User: The target is a DUF86 domain-containing protein from Cyanophyceae.

Target sequence: MQNNDRDTASLWDMLRAIQHIQEFTSGLTETGYLDSLLIQRAVERELEILGEAARRVSTEFQQAHPEIDWRNTIGLRNVIAHRYDQVDQEIVWRIVVSVLPTLREQLESLIQER

Starting minibinder sequence: SEKKKKKIVLIELSAYNLLNLIEELIEAIEELLEGEGEDAEEIIEKIEELIEEIKEAVEELIEIIKEED

Modelled complex:
């Protein structure tokens, strides 16, 4: 598979993960999210999927599109998989509401250009 | 502002990722110190790569902090 095809598939995987998170958290407040273990686990899994998909995007593509914060997106799994500490659900909620909407718009734009 | 809130979250996320890189570095150093020497060169290369990643992550974090609201 050429890098272009793999990059496009990875971008779709990233977008799908964000869409799932937004569906799972639709209509929730921060308190509602912090009180729902089920939703927290679902969001955590999607963030891991998002970060893994971002890591599969080629270095060439990442360098061509610096408007996306690749290091922090790839590093989302580190927030979730930190082996010494429990997951800080307050930072996860802030990522969902403050970071993901912009990243979604950026991904939608990149996918449409292709 | 929404832009300032996003900046703060990005700073927090960047700091968290830096801490994870530092933990990986510590683990690689511990592996080197506990090793029997047969993989030392490979572990040293891993350490060098982690140090470079940490430097780049710090540079990116500084850029985020300097960004105007």
């Amino acid at each position: 598979m050429q890098n272009n095809d793999r990059d496009t598939a990875s971008l779709w995987d990233m977008l799908r993960a964000i869409q799932h998170i937004q569906e799972f958290t639709s209509g929730l407040t921060e308190t509602g999210y912090l009180d729902s273990l089920l939703i927290q686990r679902a969001v955590e899994r999607e963030l891991e999927i998002l970060g893994e998909a971002a890591r599969r995007v080629s270095t060439e593509f990442q360098q061509a599109h610096p408007e996306i914060d690749w290091r922090n997106t790839i590093g989302l799994r580190n927030v979730i998989a930190h082996r010494y500490d429990q997951v800080d659900q307050e930072i996860v909620w802030r990522i969902v509401v403050s970071v993901l909407p912009t990243l979604r718009e950026q991904l939608e734009s990149l996918i449409q250009e292709r | 502002s929404e832009k300032k809130k996003k900046k703060i979250v990005l700073i927090e996320l960047s700091a968290y990722n830096l801490l994870n890189l530092i933990e990986e570095l510590i683990e690689a150093i511990e592996e080197l110190l506990e090793g029997e020497g047969e993989d030392a060169e490979e572990i040293i290369e891993k350490i060098e790569e982690l140090i470079e990643e940490i430097k780049e992550a710090v540079e990116e974090l500084i850029e985020i902090i300097k960004e105007e609201d």

Model: All structures and binding effects discussed here are computed predictions, not laboratory measurements.

User: The first variant has Ser14Ala and Glu23Gly. Binder Ser14 hydrogen-bonds to target Asn72, while Glu23 forms a salt bridge with target Arg83 and a hydrogen bond with Tyr84. Is predicted binding tighter or looser?

Model: Looser, so the starting design remains the running best. No reliable bound structure emerges. Both changes remove polar contact groups, and glycine may also destabilise the binder's first helix.

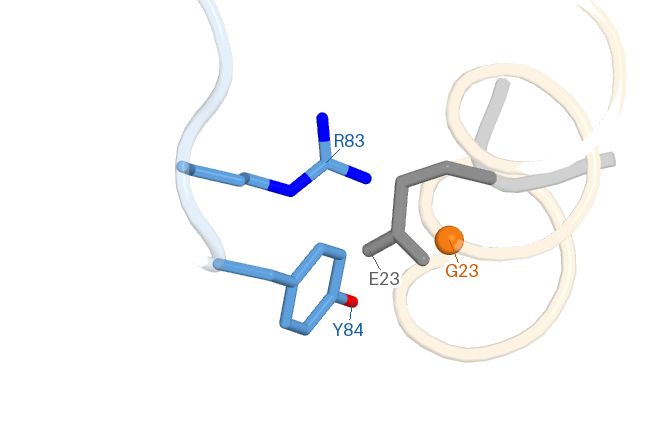
Glu23Gly beside target Arg83 and Tyr84, with the old side chain gray, the new one orange and target residues blue. Each close-up shows one of several predicted models, with close polar atoms joined by dashes; the description keeps to bonds found in a majority of the models.

User: Binder Leu13 rests against target Asn72 and Leu76; Asn17 hydrogen-bonds to target Asn72 and touches Gly75. Is Leu13Ile with Asn17Ile deleterious?

Model: Yes, it is predicted to be, and both are dropped. The binder's placement is uncertain, so contacts cannot show which change is responsible.

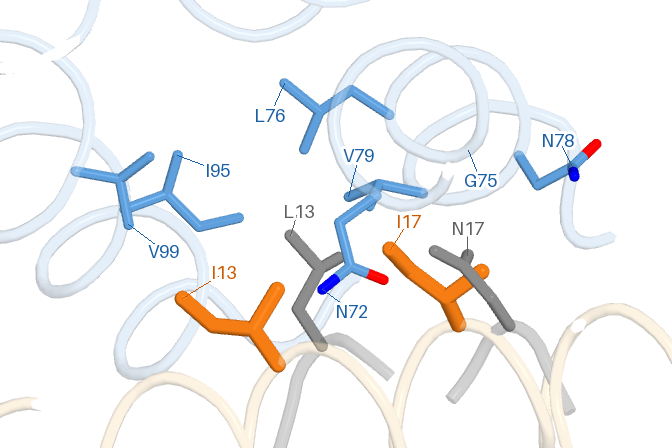
Leu13Ile and Asn17Ile near target Asn72, Gly75 and Leu76.

User: Characterise Glu60His, in the binder's second helix. Glu60 forms a salt bridge with target Arg71 and lies close to Asp69.

Model: Favourable: predicted binding improves, making this the running best. His60 still lies against Arg71 and hydrogen-bonds to Asp69, while binder Tyr16 gains a hydrogen bond to target Asp88. Relieving repulsion between two acids probably outweighs losing the salt bridge.

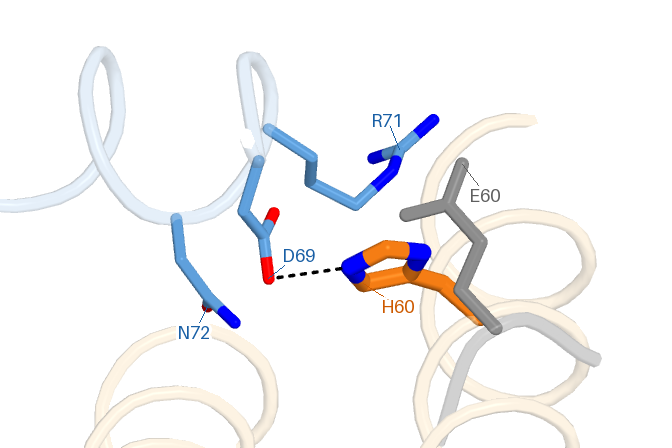
Glu60His beside target Asp69 and Arg71.

User: Binder Glu12 touches target Ile91 and pairs with Arg94; Glu56 pairs with target Arg71. Relative to the running best, is Glu12Tyr with Glu56Asp tighter or looser?

Model: Far looser in the prediction, and neither is kept. There is no dependable bound structure, but tyrosine removes a charge and the shorter aspartate may reach its partner poorly.

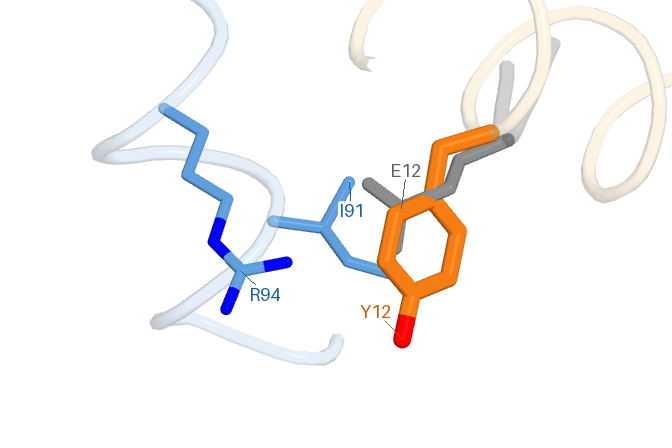
Glu12Tyr beside target Ile91 and Arg94.

User: Binder Asn20 hydrogen-bonds to target Asn78. Is Asn20Leu deleterious?

Model: Yes, modelled binding weakens, so it is set aside. Leucine touches Asn78 but cannot hydrogen-bond to it, and the bond from binder Tyr16 to target Asp88 also disappears. These losses may explain the decline.

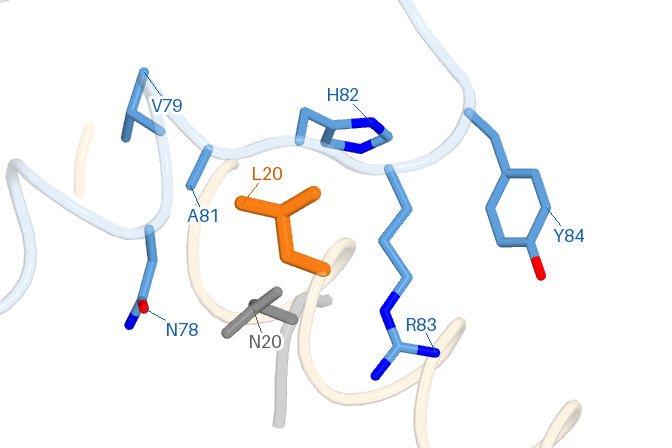
Asn20Leu near target Asn78, Val79 and His82.

User: What is the effect of Lys6Arg with Asn20Tyr? Binder Lys6 touches target Thr102, and Asn20 has its bond to target Asn78.

Model: Favourable: computed binding improves, and both join the running best. Arg6 contacts target Val99 as well as Thr102, Tyr20 lies against Asn78, and binder Leu13 picks up target Val79. Broader packing may be the reason, though neither change can be credited alone.

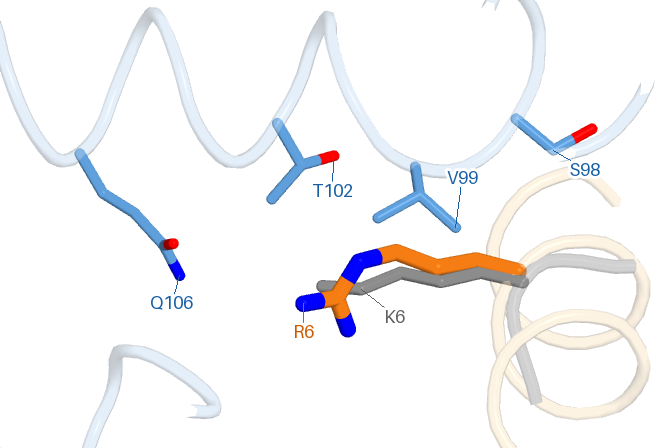
Lys6Arg near target Ser98, Val99 and Thr102.

User: Binder Arg6 contacts target Val99 and Thr102, and Asn17 now hydrogen-bonds to target Asn78. Does Arg6Lys with Asn17Leu tighten or loosen binding?

Model: It is predicted to loosen it greatly, so the running best stands. Lys6 only grazes target Ser98 and Thr102, while Leu17 trades the hydrogen bond for contact with target Asn72 and Gly75. Either loss could contribute.

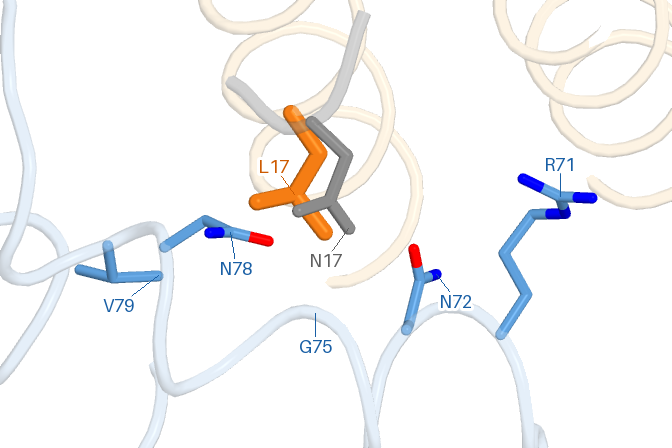
Asn17Leu near target Asn72, Gly75 and Asn78.

User: Binder Leu10 sits against target Asn72 and Val99, while Ile64 skims target Asp69 and Asn72. Is Leu10Val with Ile64Met deleterious?

Model: Yes, predicted affinity falls, and neither is kept. Val10 makes only glancing contacts, and Met64 just brushes Asp69. Valine may be too short to fill leucine's space, though its effect is not isolated.

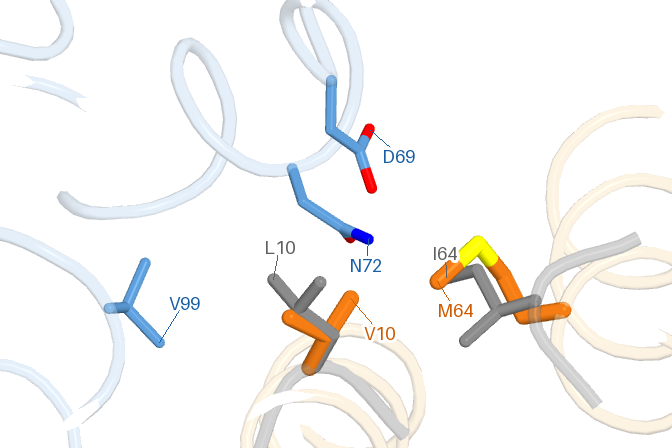
Leu10Val and Ile64Met near target Asp69, Asn72 and Val99.

User: Characterise Tyr16Phe with His60Ser. Binder Tyr16 hydrogen-bonds to target Asp88 and touches Ile91; His60 hydrogen-bonds to target Asp69 and touches Arg71.

Model: Unfavourable: modelled binding suffers, and both are discarded. Phe16 contacts target Val79 but lacks the hydroxyl for Asp88, and Ser60 scarcely reaches Arg71. Losing hydrogen bonds to the target's aspartates is a plausible cause.

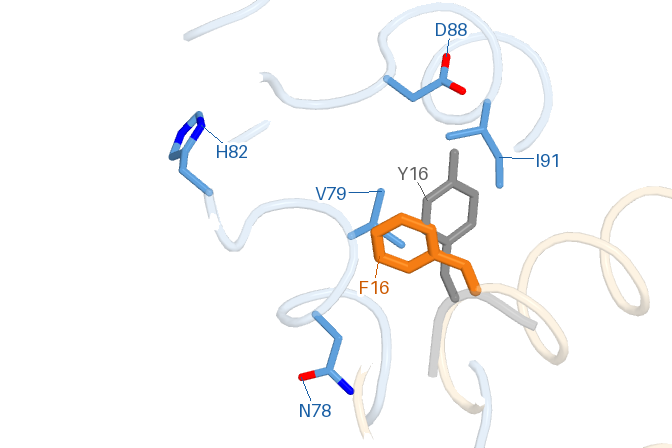
Tyr16Phe near target Val79, Asp88 and Ile91.

User: Binder Tyr20 lies against target Asn78. Is the Tyr20Thr variant tighter or looser?

Model: Neither; predicted affinity roughly matches the running best, which keeps tyrosine. Threonine also touches Asn78, suggesting that this contact needs no ring. Binder Ala57 gains contact with target Arg71, while other interactions lapse, including binder Glu27's salt bridge to target Arg83, without evident net cost.

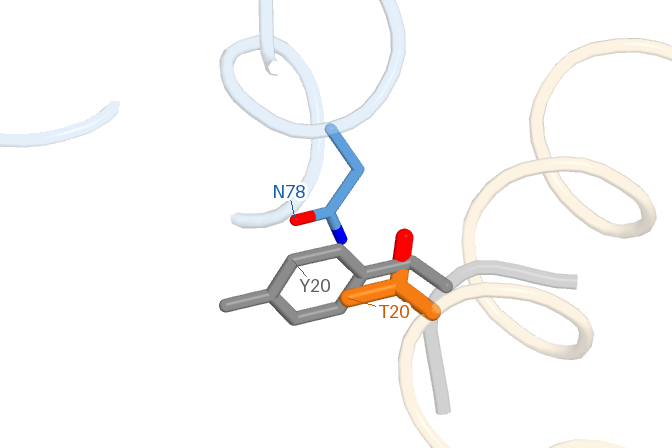
Tyr20Thr beside target Asn78.

User: Is Glu12Trp with Tyr20Thr deleterious? Binder Glu12 contacts target Ile91 and Arg94, and Tyr20 contacts target Asn78.

Model: Yes, severely so in the prediction, and neither is adopted. Trp12 and Thr20 still touch Ile91 and Asn78 respectively, but the Arg94 salt bridge goes, as does binder Tyr16's bond to target Asp88. Since Tyr20Thr alone is about neutral, Glu12Trp is the likelier cause.

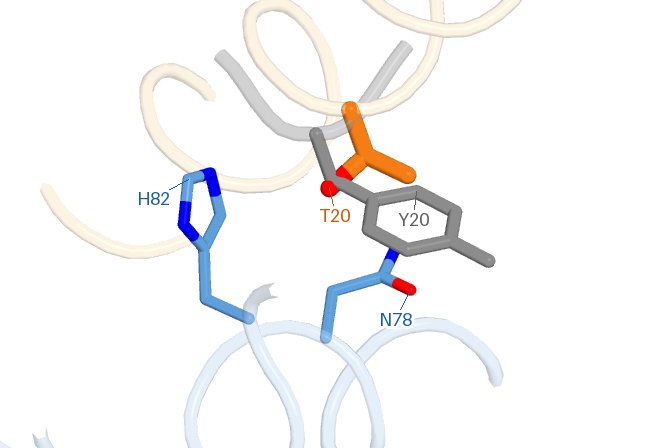
Tyr20Thr near target Asn78 and His82.

User: What does Glu12Ile do alone, at that same position facing target Ile91 and Arg94?

Model: It is unfavourable: computed binding suffers, so Glu12 stays. Isoleucine keeps the Ile91 contact but cannot pair with Arg94. Binder Leu13 also loses target Val79, and Tyr16 its bond to target Asp88. Hydrophobic contact apparently cannot substitute for the charge here.

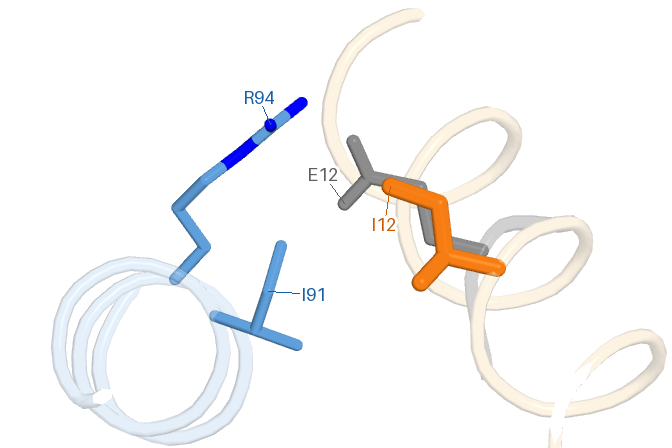
Glu12Ile beside target Ile91 and Arg94.

User: Binder Asn17 hydrogen-bonds to target Asn78, and Glu53 grazes target Arg71. Is Asn17Ile with Glu53Asp tighter or looser?

Model: Tighter, by prediction, and both enter the running best. Ile17 settles against target Asn72, Gly75 and Leu76, while Asp53 remains peripheral. Binder Tyr16 now bonds to the backbone of target Asp88, and Tyr20 gains target Val79. Glycine has no side chain, so Gly75 may leave a hollow that suits isoleucine. That remains an inference: the change is never isolated, and both isoleucine and leucine appear here in earlier losing pairs, perhaps because of their companion changes.

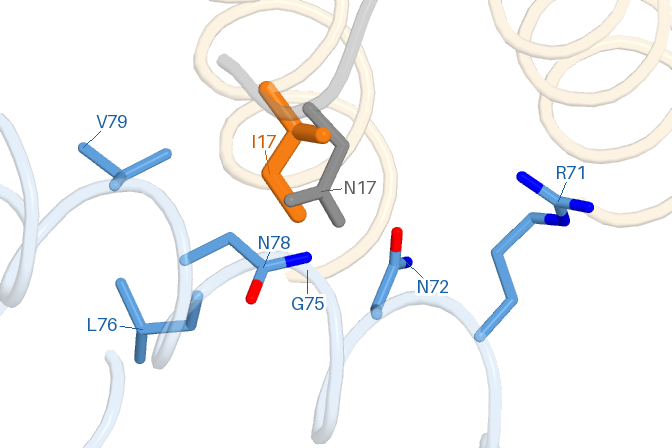
Asn17Ile near target Asn72, Gly75 and Leu76.

User: Binder Glu12 and Glu23 form salt bridges with target Arg94 and Arg83 respectively. Is Glu12Pro with Glu23Gly deleterious?

Model: Yes, predicted binding drops sharply, and both are rejected. The binder cannot be placed with confidence. Both charges are gone, and proline and glycine each tend to disrupt helices, so the main binding helix may suffer too.

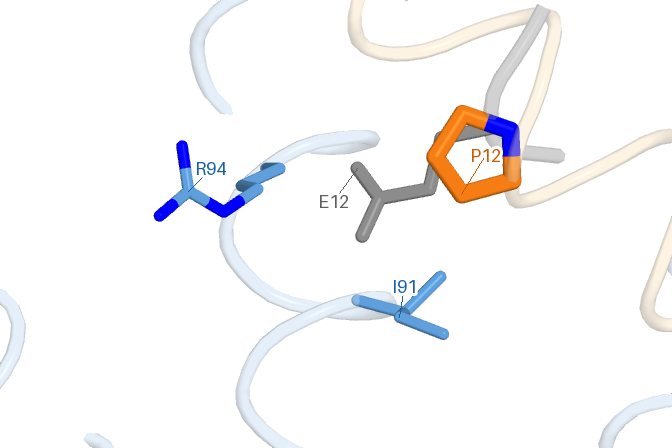
Glu12Pro beside target Ile91 and Arg94.

User: Characterise Leu13Ile with Ser14Ala. Binder Leu13 nestles among target Asn72, Leu76 and Ile95, and Ser14 hydrogen-bonds to that same Asn72.

Model: Unfavourable: modelled binding suffers, leaving the running best unchanged. Ile13 keeps the same neighbours, but Ala14 hardly reaches Asn72. The missing hydroxyl or isoleucine's different branching may be responsible, and new backbone hydrogen bonds elsewhere apparently do not compensate.

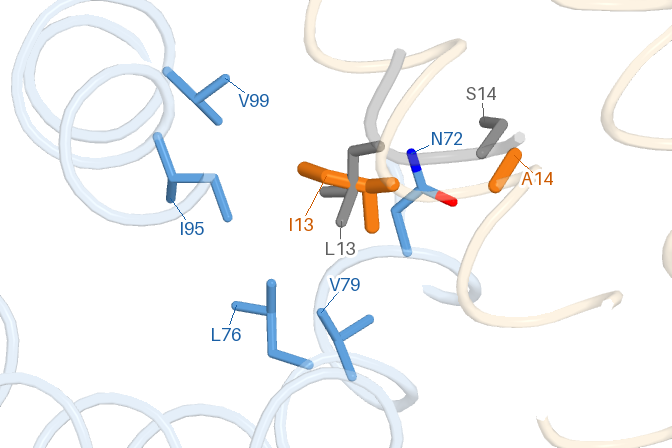
Leu13Ile and Ser14Ala near target Asn72, Leu76 and Ile95.

User: Binder Leu10 touches target Val99, and Glu56 pairs with target Arg71. Is Leu10Lys with Glu56Trp tighter or looser?

Model: It is expected to be much looser, and neither is carried forward. No trustworthy bound arrangement emerges. Placing a charge beside a hydrophobic valine and removing a salt bridge could both be costly.

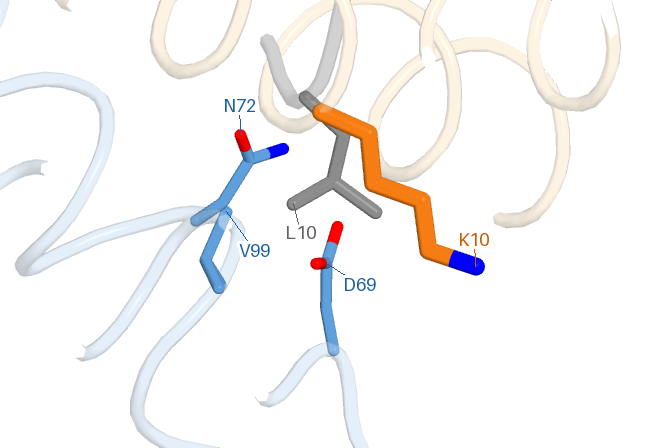
Leu10Lys, with the variant laid onto the earlier design's pose, near target Asp69, Asn72 and Val99.

User: Binder Leu13 contacts target Asn72, Leu76 and Ile95. Tyr20 now lies along target Asn78, Val79, His82 and Arg83, hydrogen-bonding to His82. Is Leu13Phe with Tyr20Asn deleterious?

Model: Yes, the predicted loss is large, so both are dropped. Asn20 retains only Val79 and Arg83. Phe13 keeps leucine's neighbours, but binder Ser14 loses its bond to Asn72 and binder Ile17 loses Leu76. Crowding by phenylalanine and reduced contact at position 20 may both matter.

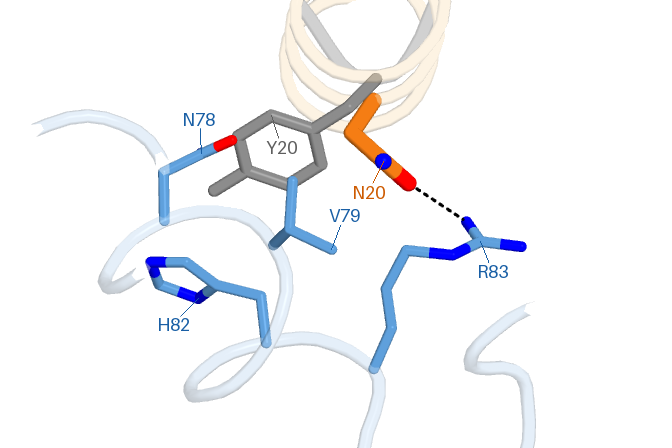
Tyr20Asn near target Asn78, Val79, His82 and Arg83.

User: Binder Glu24 forms a salt bridge with target Arg83. Characterise Glu24Gln.

Model: Unfavourable: computed binding suffers, and Glu24 stays. Gln24 makes no lasting target contact, and binder Val9 and Ile17 lose target Ser98 and Leu76 respectively. Glutamine is similar in size but neutral, which suggests that the charge matters.

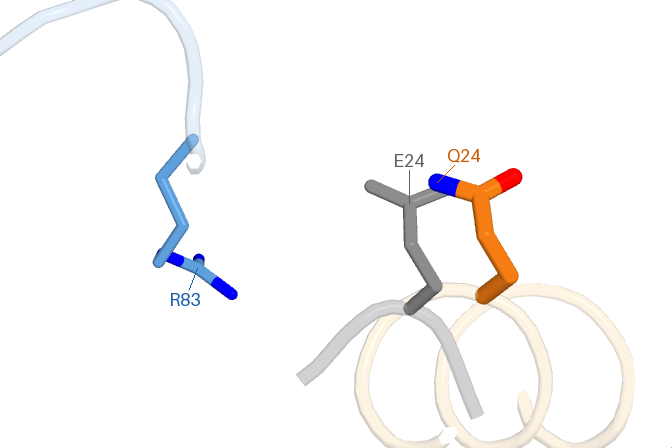
Glu24Gln beside target Arg83.

User: Which design is best overall, and what does this target want from a binder?

Model: The best carries Lys6Arg, Asn17Ile, Asn20Tyr, Glu53Asp and Glu60His. It is predicted to bind far better than the start, with a confidently modelled interface.

Final sequence: SEKKKRKIVLIELSAYILLYLIEELIEAIEELLEGEGEDAEEIIEKIEELIEDIKEAVEHLIEIIKEED

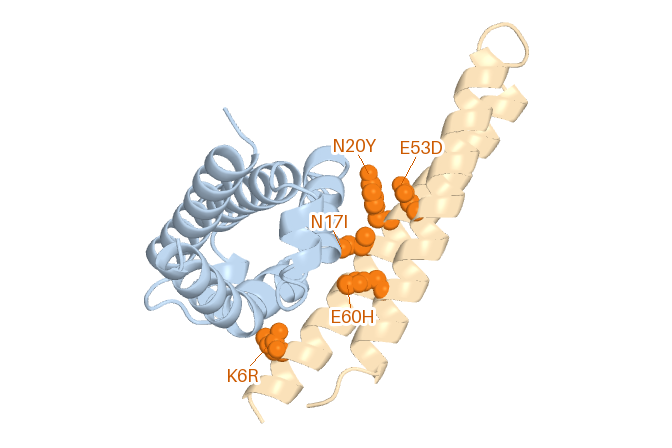
The whole final complex, with the target pale blue, the binder pale orange and side chains that differ from the start as orange spheres.

The predictions favour a hydrophobic strip on the binder's first helix. Val9 and Leu10 cover target Val99, while Leu13 and Ile17 cover the region around target Gly75, Leu76 and Ile95. Around this strip, they favour side chains that pack or hydrogen-bond: binder Arg6 against target Thr102, Ser14 bonded to target Asn72, Tyr16 to target Asp88 and Tyr20 to target His82, although threonine at 20 does about as well in an earlier background.

They also favour acids facing the target's arginines: binder Glu12 for Arg94, Glu23, Glu24 and Glu27 for Arg83, and Glu56 for Arg71. Beside target Asp69, histidine suits binder position 60 better than glutamate. Single changes support Glu12, Glu24 and His60 most directly; the other preferences rest largely on paired changes or modelled contacts.

The predictions argue against neutralising binder positions 12 or 24, or placing leucine at 20. More tentatively, they disfavour removing the hydroxyls at 14 and 16, replacing the leucines at 10 and 13, and putting glycine or proline into the binding helix.